# Mutations in an antibody Fv against a PRC-barrel domain-containing protein

The target, a PRC-barrel domain-containing protein: MMNISEFQMKDVVDVSNGKKLGSIGDIDINVTNGKIQAIIIGGSGRVLGFFGKEEEILIPWRNIVKIGEDVILVRLS

The starting Fv: VH: QLQLQESGPGLVKPSETLTLTCTVSGGSISSGYYFWVWIRQPPGKGLEWIGHINILGYTKYNPSLKSRVTVSVDTSKNQFSLKLNSVAATDTALYYCARGVRRRGSASADIWGQGTLVTVSS VL: QSALTQPASVSGSPGQSITISCTGTSSDVGGYSGFSWYQQHPGKAPELMIYKVSTRPSGVSDRFSGSKSGNTASLTISGLQAEDEADYYCSSNLGTTRLVFGGGTKLTVL

Binder residues are marked HC (heavy chain) or LC (light chain) and numbered sequentially along each chain; unmarked residues belong to the target. All structures and changes in binding were computed, not measured.

The site combined an acidic stretch, E54 to E56, with a hydrophobic patch around I57, L58, P60 and L76, and a further acidic residue, D28. In the starting model, HC R102, HC R103 and HC R104 of CDR-H3 formed salt bridges along the acidic stretch, joined by LC K52, while HC Y33 rested against E55. CDR-H2 covered much of the hydrophobic patch and reached D28 through HC Y58 and HC K60. Each variant was built on the running best, initially this design.

## HC Y33F + HC Y58W + LC K52N

For this variant, the predicted strength of binding shrank. The mutations removed the hydroxyl of HC Y33 near E55, enlarged HC Y58, which had hydrogen-bonded to D28, and took away the LC K52 charge that paired with E54. No reliable pose emerged, so the new contacts were unknown.

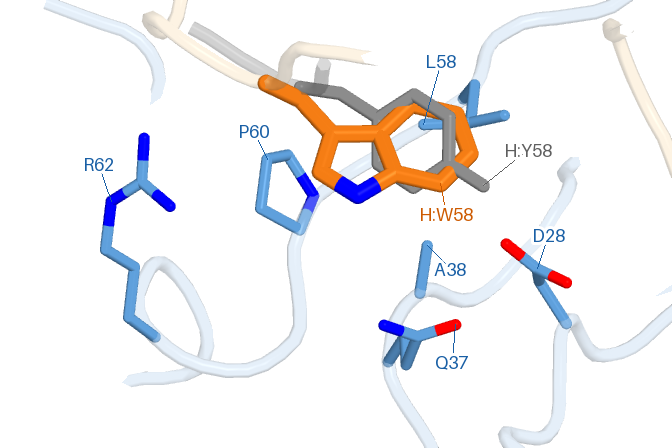
HC Y58W near D28, L58 and P60, with the old side chain gray, the new one orange and target residues blue. Each close-up shows one of several predicted models, with close polar atoms joined by dashes; the text follows the consensus of the predictions, so the two can differ.

## HC G32W + HC L56M + HC G105Y

This variant behaved as a compromised binder in the prediction. HC L56 had lain against I59, P60 and L76, HC G32 had grazed E56 and I57, and the HC G105 backbone had bonded to E56. Replacing two glycines with aromatics may have crowded the loops, but the complex was too uncertain to tell.

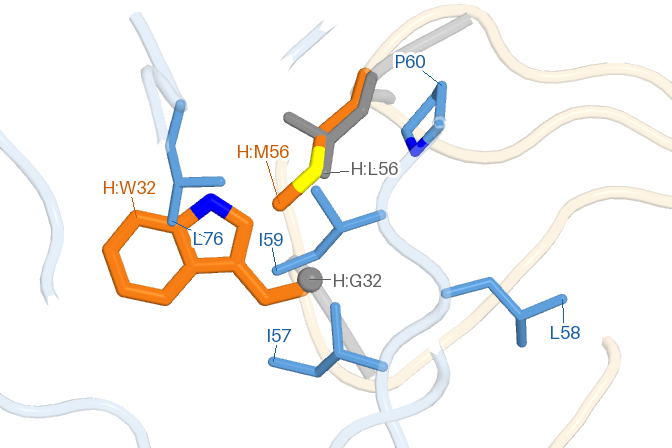
HC L56M and HC G32W overlaid on the earlier pose, near I57, P60 and L76.

## HC G57A + HC Y58F + HC R102Y

The modelled interface was likely worse than that of the running best, and its geometry was unresolved. Phenylalanine lacked the hydroxyl that HC Y58 offered D28, and tyrosine could not reproduce the salt bridge from HC R102 to E56. Either loss could have mattered, as could the added methyl at HC 57, near P60 and R62.

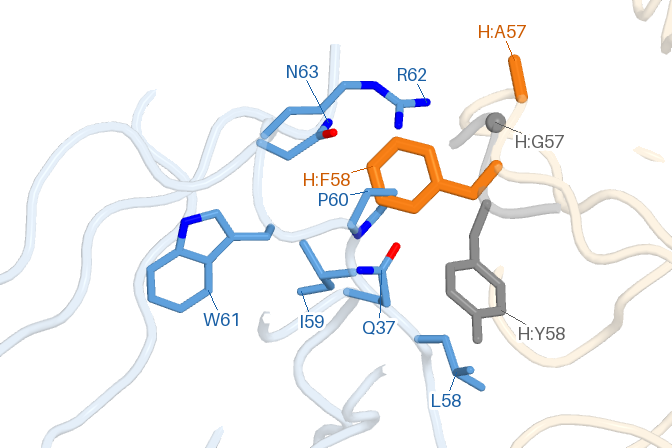
HC Y58F and HC G57A superimposed on the earlier pose, beside L58, P60 and R62.

## HC G32R + HC Y58I + HC G105R

Predicted binding weakened with these mutations. Arginines replaced two glycines close to E56, while HC Y58 lost the ring that covered A38, L58 and P60, along with its bond to D28. The binder could not be placed with confidence; extra positive charge near an acidic surface was not enough in this combination.

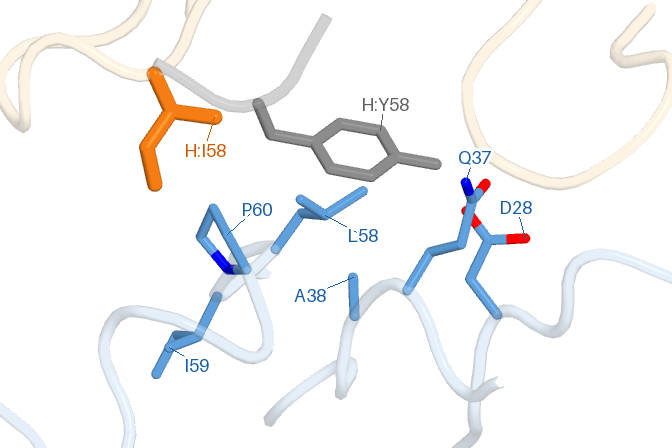
HC Y58I among D28, A38, L58 and P60.

## HC R104E

Variant HC R104E was predicted to be a poorer binder. The arginine had met E54 through a salt bridge, packing and a backbone hydrogen bond, and its backbone also bonded to E56. Repulsion between the new glutamate and these acidic residues was a plausible cause, though no dependable pose confirmed it.

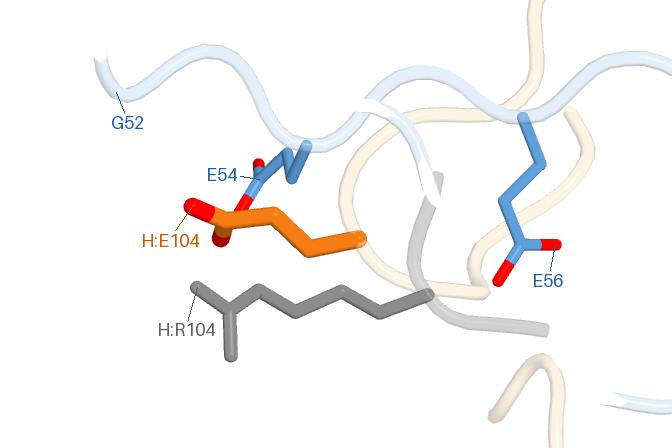
HC R104E overlaid on the earlier pose, with G52, E54 and E56.

## HC Y33D + HC G57Q + HC K60Y

The computed interface was likely inferior to that of the running best. An acid replaced the HC Y33 ring beside E55, HC K60 lost the charge that paired with D28, and HC 57 acquired a side chain near P60. The first two changes suggested a poorer charge match, but the binding mode remained uncertain.

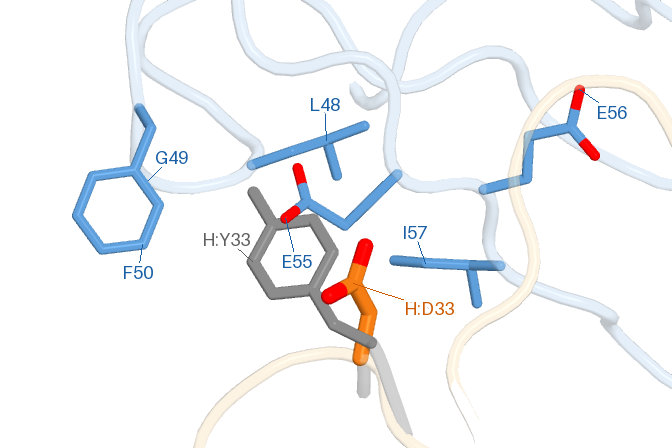
HC Y33D set onto the earlier pose, near E55, E56 and I57.

## HC L56P

For the HC L56P variant, the predicted strength of binding grew, and it became the running best. Proline kept the leucine's contact with L76, gave up packing against I59 and P60, and gained a backbone hydrogen bond to N63. Its restricted backbone may have held CDR-H2 in a shape that presented the carbonyl to N63.

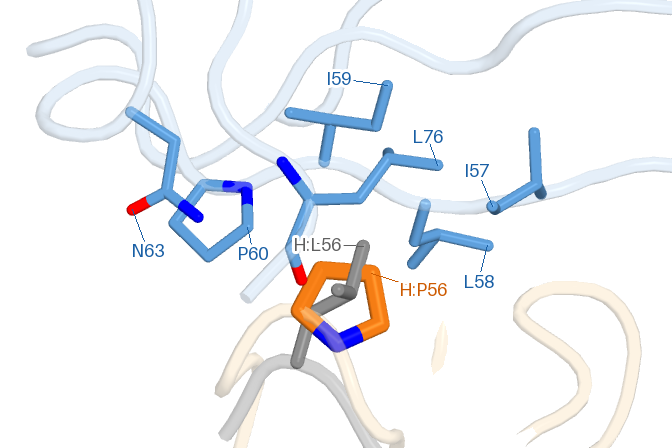
HC L56P beside I59, P60, N63 and L76.

## HC G32I + HC P56N + HC V101A

This variant behaved as an improved binder in the model, and all three mutations were carried forward. HC I32 packed against I57 and L76, where glycine had only brushed I57. HC N56 traded the proline's contacts for packing against P60 and a hydrogen bond to the L58 backbone. HC A101, like the valine, scarcely reached E55.

Elsewhere, HC Y33 gained contact with K53, HC Y34 with E55, and HC R102 formed a salt bridge with D26, while HC R104 lost its packing and backbone bond with E54. Better coverage of the hydrophobic patch was a reasonable explanation, but no mutation was isolated.

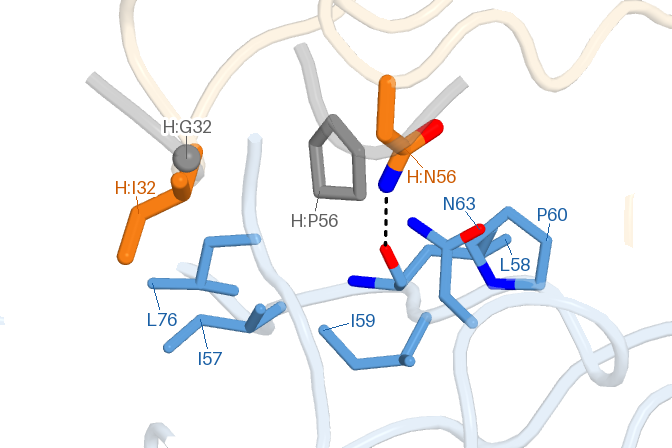
HC P56N and HC G32I with I57, L58, P60 and L76.

## HC Y34D + HC Y58W + HC R103I

The predicted interface was likely far worse than that of the running best, with no trustworthy pose. HC Y34 had leaned on E55, and HC R103 had formed salt bridges with E54 and E55. Adding an acid while removing a base probably suited that stretch badly, and tryptophan may also have disturbed the fit of HC 58 between D28 and P60.

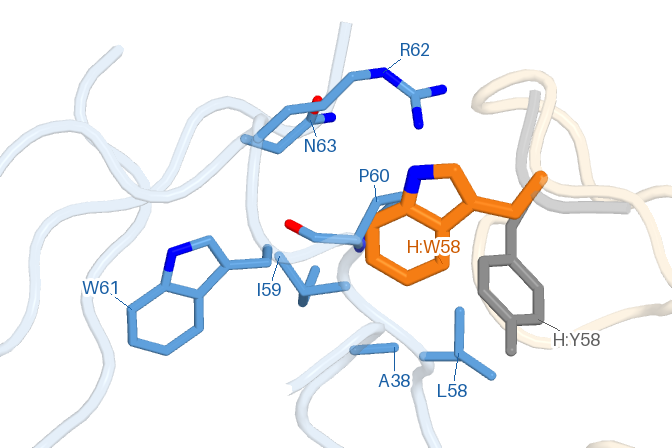
HC Y58W overlaid on the earlier pose, near A38, L58 and P60.

## HC Y58I + LC Y51R + LC T97V

Computed binding strength fell sharply for this variant. HC I58 still touched L58 and P60 but lost A38 and the hydrogen bond to D28. LC R51 turned a hydrogen bond with E54 into a salt bridge, yet LC K52 lost its own, so one ion pair merely replaced another. LC 97 stayed marginal, brushing D28 instead of L58. The losses at HC 58 may have contributed, but blame could not be apportioned.

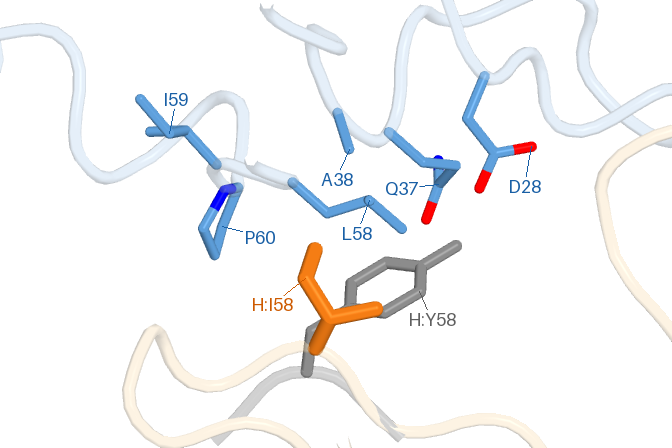
HC Y58I facing D28, A38, L58 and P60.

## HC Y33A + HC Y58N + HC R102Q

This variant was modelled as a severely compromised binder and could not be reliably positioned. It lacked the HC Y33 ring over K53, E55 and I57, the HC Y58 ring over A38, L58 and P60, and the HC R102 charge that bridged D26 and E56. With all three heavy-chain loops altered, no single cause stood out.

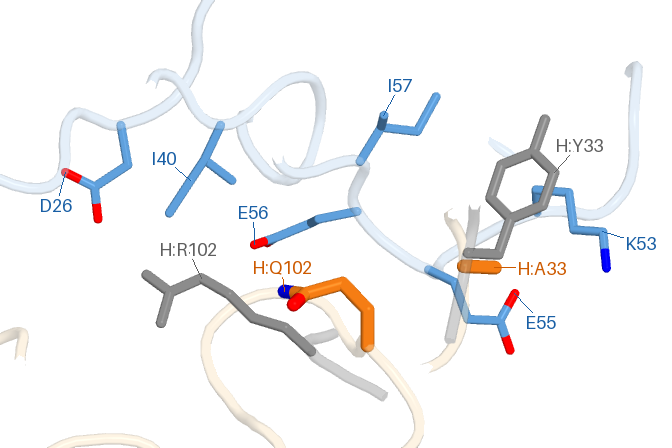
HC R102Q and HC Y33A superimposed on the earlier pose, with D26, E55, E56 and I57.

## HC R104G + LC T96L

The modelled interface was likely poorer than that of the running best. HC G104 preserved the backbone bond to E56, and LC L96 kept the threonine's contact with D28 while adding I40. HC R102 also gained packing against L58, and LC Y51 against E54. These contacts did not explain the decline.

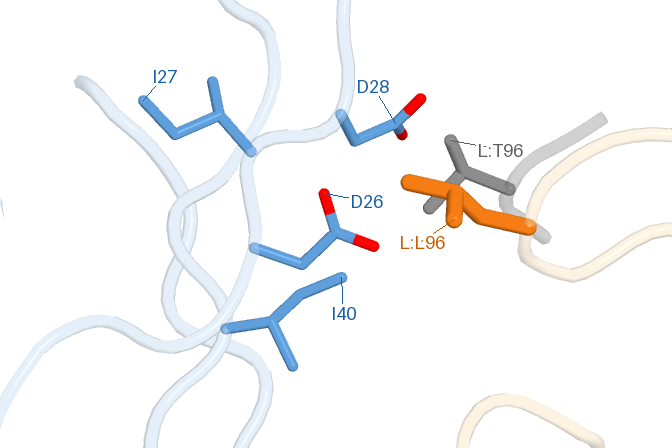
LC T96L near D26, D28 and I40.

## HC Y33N

For the HC Y33N variant, predicted binding shrank greatly, and no convincing pose remained. The tyrosine had spanned K53, E55 and I57. This lone mutation showed that the position mattered in its own right, probably because a broad ring could cover both the aliphatic stems of charged residues and the adjoining hydrophobic patch.

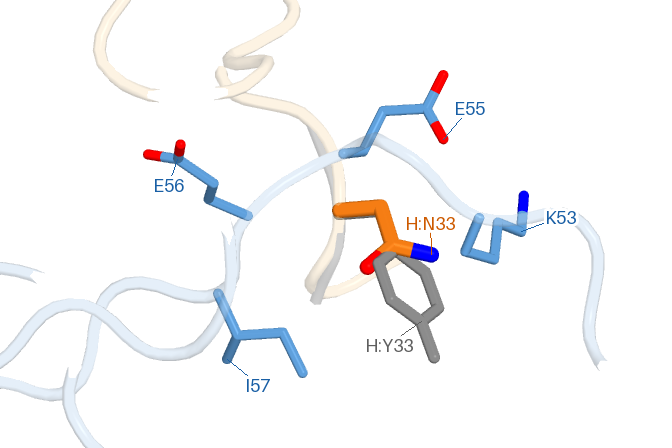
HC Y33N set onto the earlier pose, beside K53, E55 and I57.

## HC Y33I + HC G57W + LC Y51N

This variant was predicted to be a much poorer binder, and its contacts were unresolved. It replaced the HC Y33 ring with a branched side chain, introduced bulk at HC 57 near R62, and shortened LC Y51, which had hydrogen-bonded to E54. Hydrophobicity alone may not have sufficed at HC 33, though the other mutations clouded that reading.

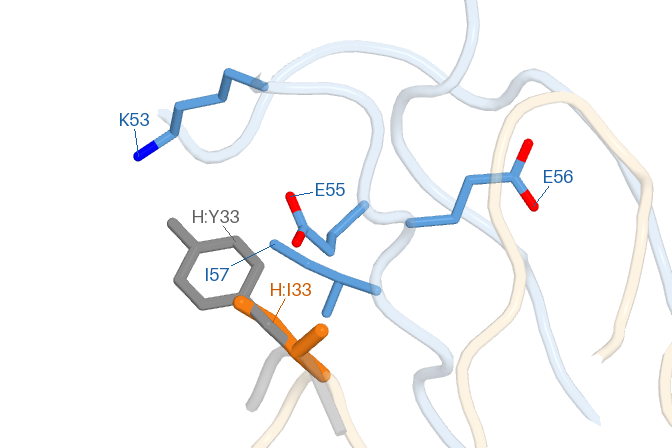
HC Y33I with K53, E55, E56 and I57.

## LC T96L

The computed interface for LC T96L alone was likely worse than that of the running best. Leucine reached D26, D28 and I40, whereas threonine had met only D28. The added packing may have come at the cost of shielding two carboxylates from water. This mutation could also have accounted for the earlier decline alongside HC R104G, whose own effect remained unknown.

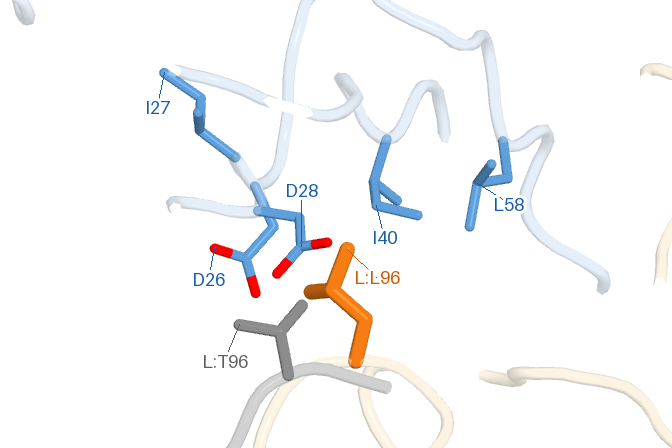
LC T96L among D26, D28, I40 and L58.

## HC N56P + LC G95D

Predicted binding strengthened, and both mutations were kept. Proline restored the backbone bond to N63 in place of the asparagine's contacts with L58 and P60. LC D95 only skimmed D28, where glycine had made no lasting contact, and that offered no evident benefit. The earlier gain from proline made it a plausible contributor, but the two mutations were not separated.

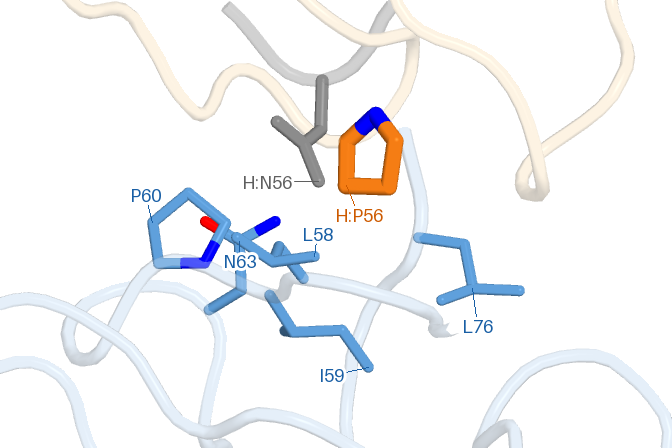
HC N56P beside L58, P60, N63 and L76.

## The final design: HC G32I + HC L56P + HC V101A + LC G95D

The last variant was the best overall: VH: QLQLQESGPGLVKPSETLTLTCTVSGGSISSIYYFWVWIRQPPGKGLEWIGHINIPGYTKYNPSLKSRVTVSVDTSKNQFSLKLNSVAATDTALYYCARGARRRGSASADIWGQGTLVTVSS VL: QSALTQPASVSGSPGQSITISCTGTSSDVGGYSGFSWYQQHPGKAPELMIYKVSTRPSGVSDRFSGSKSGNTASLTISGLQAEDEADYYCSSNLDTTRLVFGGGTKLTVL

It was predicted to bind far better than the starting Fv, with moderate confidence in the modelled interface.

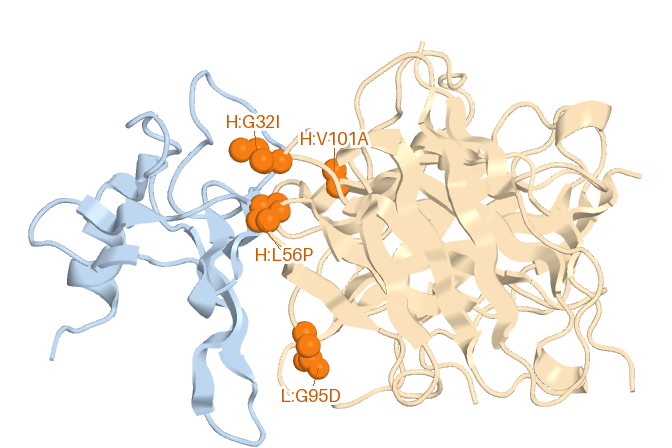
The whole final complex, with the target pale blue, the binder pale orange and side chains that differ from the start as orange spheres.

## What this target wanted from a binder

The predictions favored positive charge placed against specific acids: HC R102 at D26 and E56, HC R103 at E54 and E55, HC K60 at D28, and LC K52 at E54. Backbone hydrogen bonds tied CDR-H3 to E56, and HC N54 bonded to the L58 backbone.

They also favored tyrosine at HC 33 and HC 58. The evidence was direct for HC Y33; every variant replacing HC Y58 fared worse, but each carried other mutations. Around the hydrophobic patch, proline outperformed leucine at HC 56, and a nonpolar side chain at HC 32, covering I57 and L76, belonged to an improved combination.

The predictions argued against glutamate at HC 104, a small polar residue such as asparagine at HC 33, and leucine at LC 96. Less directly, they discouraged acids beside E55, removal of salt-bridging bases, and bulk at HC 57 or HC 105. Additional contacts alone did not ensure better predicted binding.